# Minibinder design against a COQ10 START domain protein

The target is a coenzyme Q-binding protein COQ10 START domain-containing protein from Verrucomicrobiota, possibly a single domain of it.

Target sequence: MNPNSFQPNESTQTMESLPIAMNAGRQSIVVRAPTLKVYERWSQFENFPRFITPVREVRRIDDTHFSFTCLRDGKERKCVVRVLLRIPDQRIAWRTISHGFASGVVSFERTFNQDTEITLRIRSIYNPSTLSQRLEEYLRNFKRLIEDSAPTV

Starting 90-residue binder: MKLSKEQIASLKEEFIAAVRRLKEAGVFVDDYFALIWIFEDGVDESNPDVRILAEMARILRDSQYGGKIARKFSEEKLSKLKALVKKLRQ

The site spans target strands carrying Leu84, Leu85, Ile87, Ser103, Gly104 and several arginines (82, 91, 95, 121, 123), plus loops around Met22, Phe101 and Ile125. All structures and binding effects here, however believable, come from computation and not measurement.

Mutations are always in the binder. Each step modifies the reference, the best design so far, and is compared with it.

## Step 1: F33L, I69R

This pair is predicted to leave binding about unchanged, so the reference stays. In helix 2, Leu33 packs against target Arg123 as phenylalanine did, but loses the backbone hydrogen bond to target Ser103. Loop residue Ile69 only grazes the target, and arginine finds no stable partner. The pose shifts, trading contacts around target Arg95.

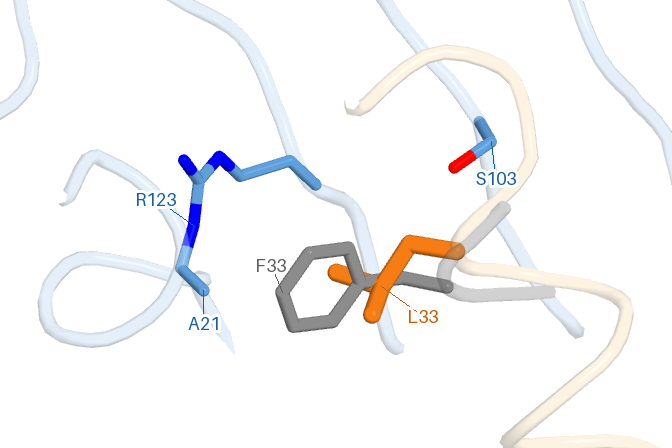
F33L near target Ser103 and Arg123, with the old side chain gray, the new one orange and target residues blue. In every panel, a dashed line is a polar contact in that particular model; the text follows the consensus of the predictions, so the two can differ.

## Step 2: L3W

L3W is predicted to impair binding and is dropped. Loop residue Leu3 rests on target Leu85, and tryptophan also reaches Ile87. However, binder Met1 loses contact with target Arg91, so the bulky ring may disturb its neighbor.

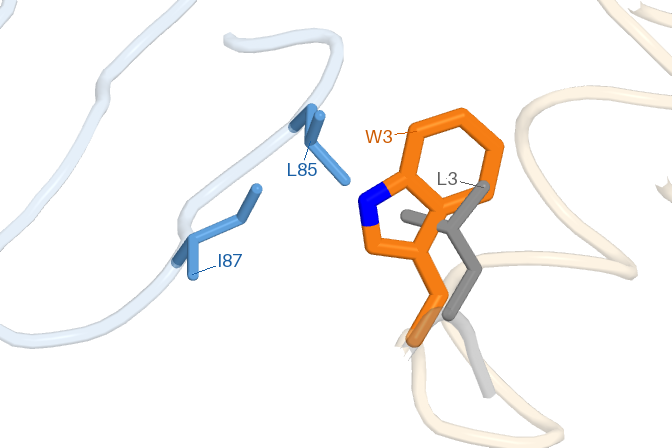
L3W beside target Leu85 and Ile87.

## Step 3: R71N

With R71N, predicted binding is much the same, and the reference stands. Loop residue Arg71 hydrogen-bonds to the backbone of target Ser17, while the shorter asparagine makes no lasting contact. That bond appears dispensable.

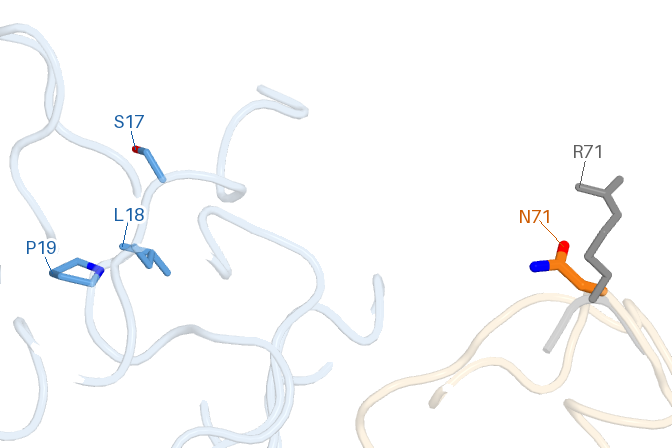
R71N near target Ser17, Leu18 and Pro19.

## Step 4: W37F

The W37F variant is expected to be a weaker binder and is discarded. In helix 2, both rings lie against target Gly104, Val105 and Arg121 through Arg123. The smaller one probably covers this patch less fully. Binder Asp30 also loses contact with target Ile125.

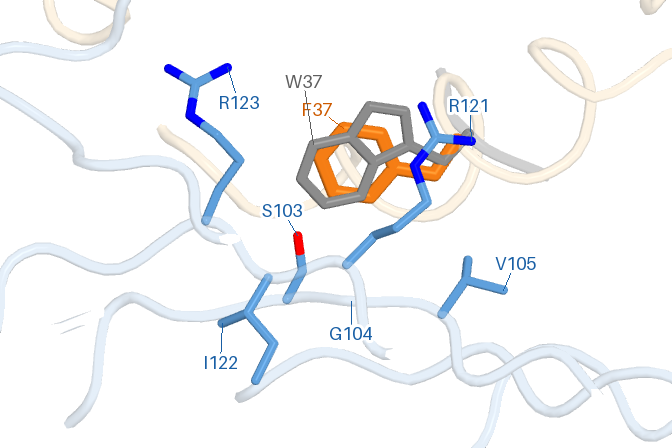
W37F against target Gly104, Val105 and Arg121 through Arg123.

## Step 5: I38W, A70I, R71Q

Together these are predicted to diminish binding, and none is kept. Ile38, in helix 2, packs on target Leu85 and Ala93; tryptophan adds Arg86, Ile87, Arg91 and Ile92. Loop position 70 stays out of contact, and Gln71 loses the bond to target Ser17. The larger ring may fit poorly despite its reach, but it is not tested alone.

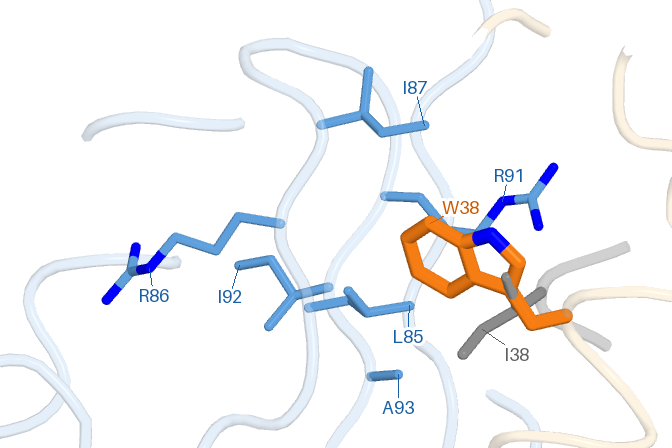
I38W among target Leu85, Ile87, Arg91 and Ala93.

## Step 6: Q7M, A34Q, R71M

This variant is predicted to bind far more weakly and is rejected. No reliable pose emerges, so its contacts are unknown. In the reference, Gln7 in helix 1 packs on target Leu85 and hydrogen-bonds to the Arg86 backbone, while the backbone of Ala34 in helix 2 bonds to target Ser103. Methionine cannot replace the Gln7 bond, and glutamine may crowd position 34; either could contribute.

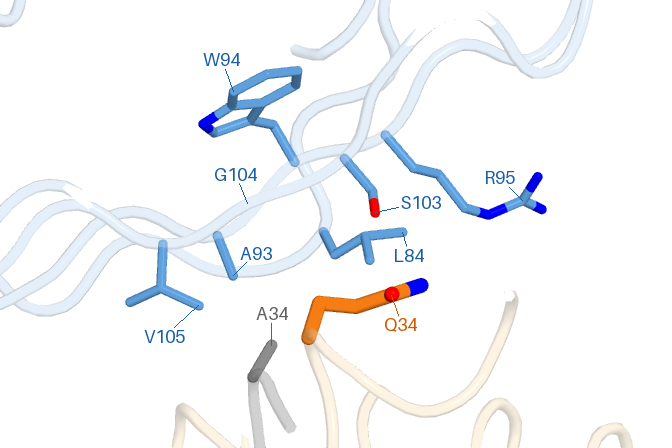
A34Q near target Leu84, Arg95 and Ser103.

## Step 7: V29I, I69R, A70L

These loop mutations are predicted to make little difference and are not adopted. Binder Val29 brushes target Met15 and Phe101, Ile69 brushes Pro19 and Ile20, and Ala70 has no stable contact. The pose shifts and no replacement engages the target, so little seems gained or lost.

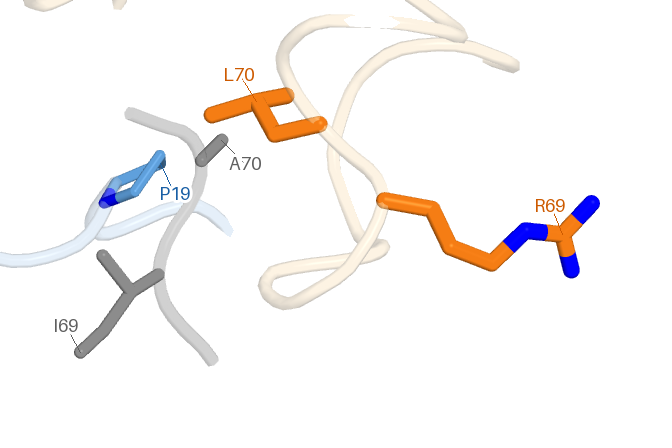
I69R and A70L near target Pro19, with the old binder overlaid on the new pose.

## Step 8: A34F

A34F is predicted to impair binding severely, so alanine stays. Phenylalanine packs on target Leu84, Arg95 and Ser103, but the backbone hydrogen bond to Ser103 disappears. A large side chain probably holds helix 2 off the strand, which would also fit step 6.

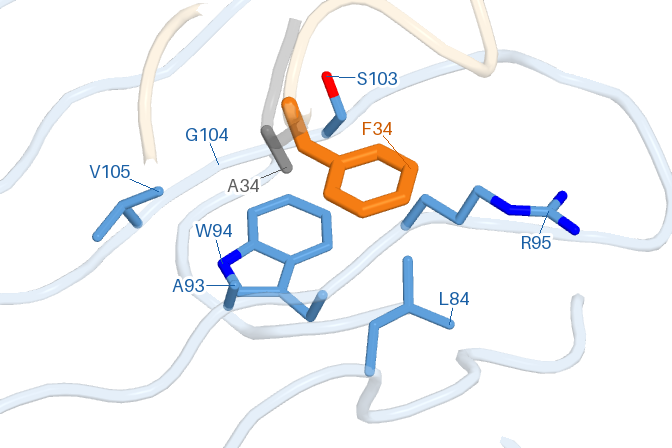
A34F among target Leu84, Arg95 and Ser103.

## Step 9: Y32F

Y32F is predicted to improve binding and becomes the reference. With or without its hydroxyl, this helix 2 ring only skims target Ser103. The pose shifts, but the contacts do not explain the gain.

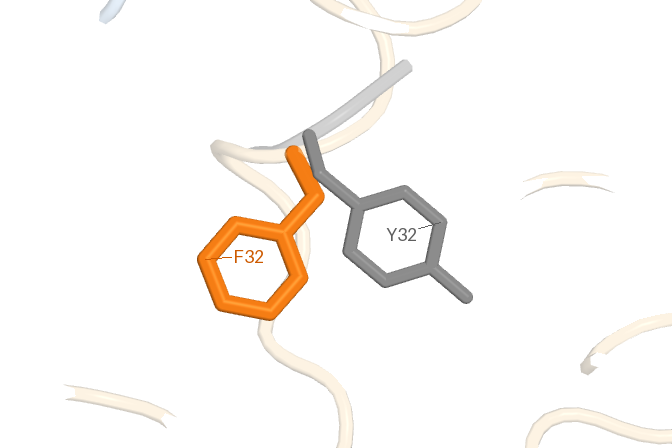
Y32F, with no target residue close enough to draw.

## Step 10: D30P

The D30P variant is predicted to bind more tightly and is carried forward. At the start of helix 2, proline gives up aspartate's salt bridge to target Arg123. It keeps the backbone bond to Ser103 and the packing on Arg123 and Ile125, and adds Met15, Met22 and Phe101 as the pose shifts. Its nonpolar ring likely suits these hydrophobic neighbors and may stiffen the helix start.

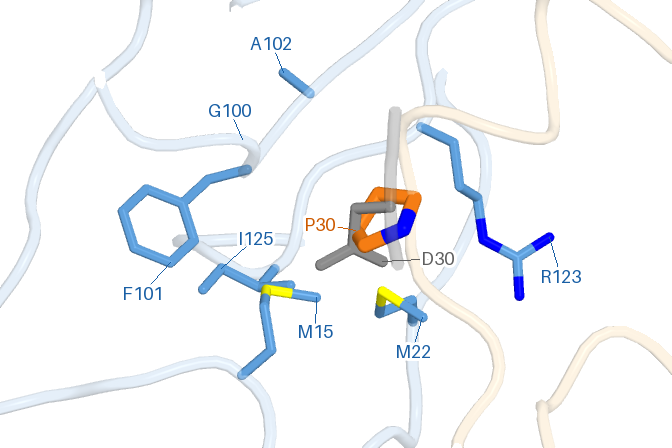
D30P among target Met15, Met22, Phe101, Arg123 and Ile125.

## Step 11: P30K

Lysine here is predicted to diminish binding, so proline remains. Lys30 keeps the bond to target Ser103 and touches Ser124 and Ile125, but loses Met15, Met22, Phe101 and Arg123. A flexible, positive side chain seems ill suited to a hydrophobic patch beside an arginine.

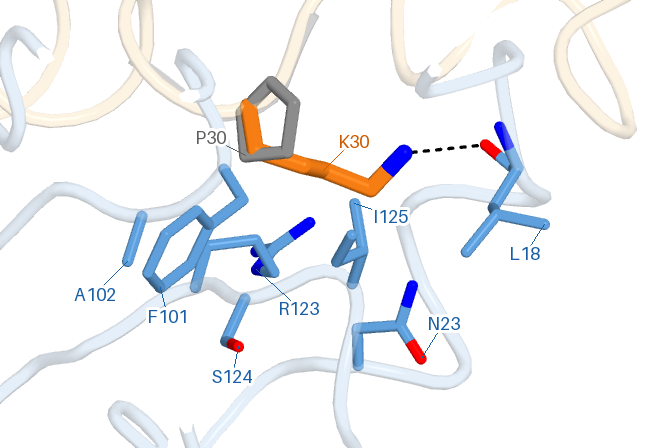
P30K near target Phe101, Arg123, Ser124 and Ile125.

## Step 12: V29L, F33Y

This pair is predicted to boost binding and gives a new reference. Loop position 29 moves its packing from target Met15 to Ile20. Tyr33 retains target Arg123 and adds Met22 and a backbone bond to Ser103, while binder Asp31 loses its salt bridge to target Arg95. Better nonpolar packing may be responsible, though neither mutation is isolated.

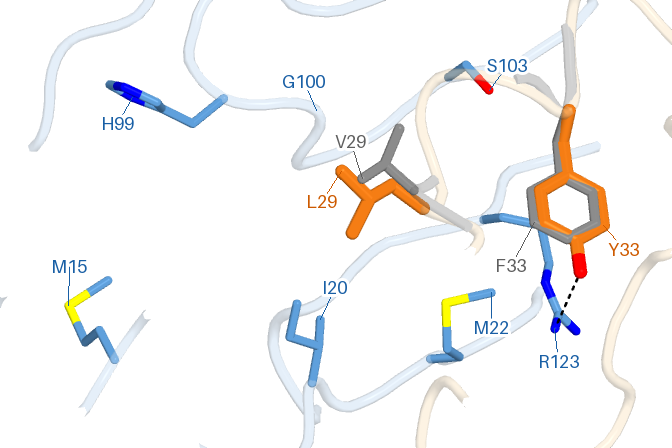
V29L and F33Y near target Met15, Ile20, Met22, Ser103 and Arg123.

## Step 13: M1F, L22I, Y33F

The triple mutant is expected to be a stronger binder and takes over as reference. At the N-terminus, Met1 touches only target Ile87, whereas phenylalanine covers Leu85, Ile87 and Arg91. Position 22, in helix 1, stays out of contact. Restored Phe33 loses target Met22 but keeps Ser103 and Arg123. The wider packing of Phe1 is a plausible, unproven cause.

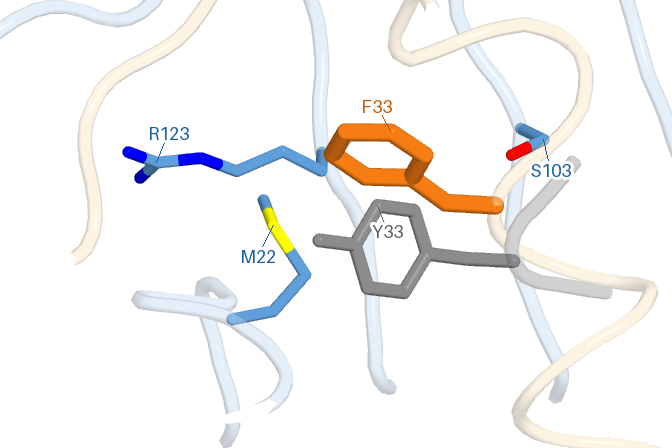
Y33F beside target Met22, Ser103 and Arg123.

## Step 14: L35W

Binding is predicted to weaken with L35W, which is dropped. Leu35, in helix 2, grazes target Leu84, and tryptophan packs against it. The pose shifts, and binder Leu29, Asp31 and Ile38 lose target Phe101, Ala102 and Leu84, respectively. The ring may displace useful packing.

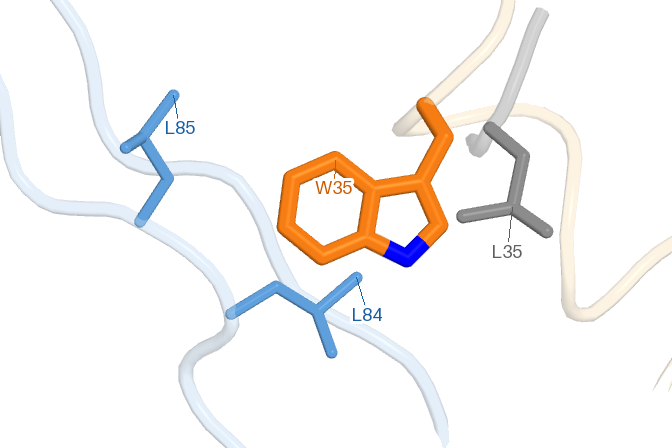
L35W near target Leu84 and Leu85, with the old binder overlaid on the new pose.

## Step 15: L11A

L11A is predicted to impair binding, so the reference holds. Leu11, in helix 1, makes only glancing contact with target Leu84, and alanine makes no steady contact. So small a loss hardly explains the result; leucine may support the binder's own fold.

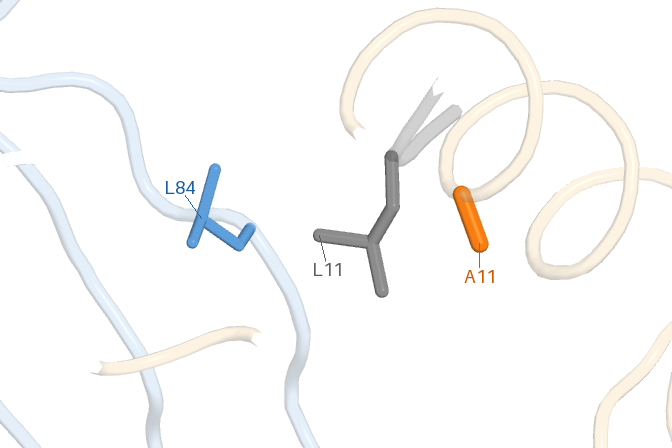
L11A near target Leu84.

## Step 16: E14D, D31P, A34G

This combination is expected to be a much weaker binder and is rejected. In helix 1, Asp14 preserves glutamate's salt bridges to target Arg82 and Arg95. In helix 2, Pro31 keeps target Phe101 but loses Ala102, and Gly34 keeps the Ser103 bond but loses Gly104. Glycine and a second proline may destabilize the helix, though their effects cannot be separated.

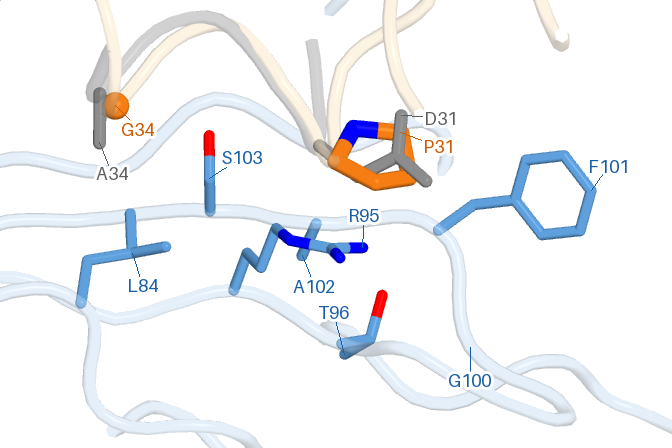
D31P and A34G near target Phe101, Ala102 and Ser103, with the old binder overlaid on the new pose.

## Step 17: F1Y, I38M, E40D

These mutations are predicted to diminish binding and are not kept. Tyr1 and Met38 pack on the same target residues as their predecessors, and loop residue Asp40 retains the salt bridge to target Arg121. The contacts offer no clear explanation.

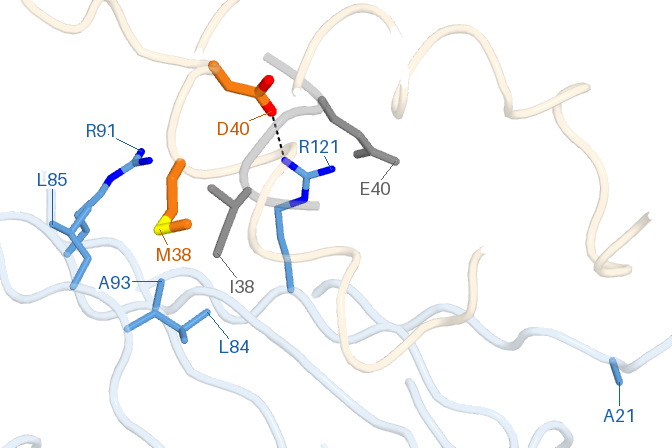
I38M and E40D near target Leu84, Leu85, Ala93 and Arg121.

## The resulting design

The best design comes from step 13 and carries M1F, L22I, V29L, D30P and Y32F. It is predicted to bind far more tightly than the starting binder, with a confidently modelled interface.

Final sequence: FKLSKEQIASLKEEFIAAVRRIKEAGVFLPDFFALIWIFEDGVDESNPDVRILAEMARILRDSQYGGKIARKFSEEKLSKLKALVKKLRQ

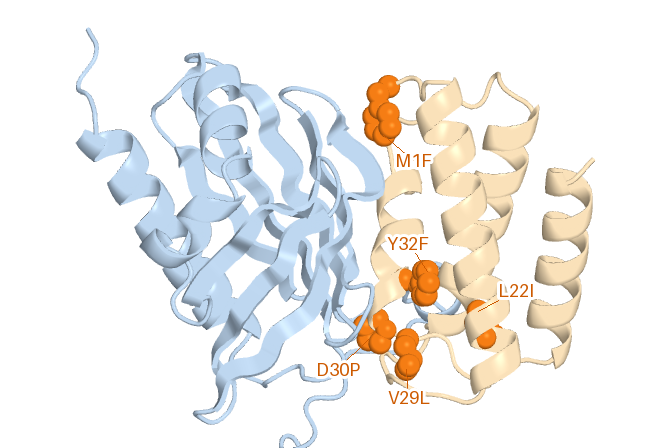
The final complex, with the target pale blue, the binder pale orange and side chains that differ from the start as orange spheres.

## What this target wants

The predictions favor helix 2 lying close against the target strand at Ser103, with backbone hydrogen bonds from binder positions 30, 33 and 34. They prefer proline over a charged residue at 30, phenylalanine over tyrosine at 32, alanine at 34 and tryptophan at 37. The stronger predicted binders also have an aromatic ring at 33 and leucine at 29.

Binder Phe1, Leu3, Gln7 and Ile38 gather around target Leu85, and Leu11 is worth keeping. Binder Glu14 pairs with target Arg82 and Arg95, and Glu40 with Arg121, although these salt bridges are never tested by removal. Binder positions 69 to 71 appear to matter little.

The predictions argue against bulk at binder position 34 above all, and against tryptophan at 3, 35 and possibly 38. At each, a larger side chain gains contacts while the design's predicted binding falls.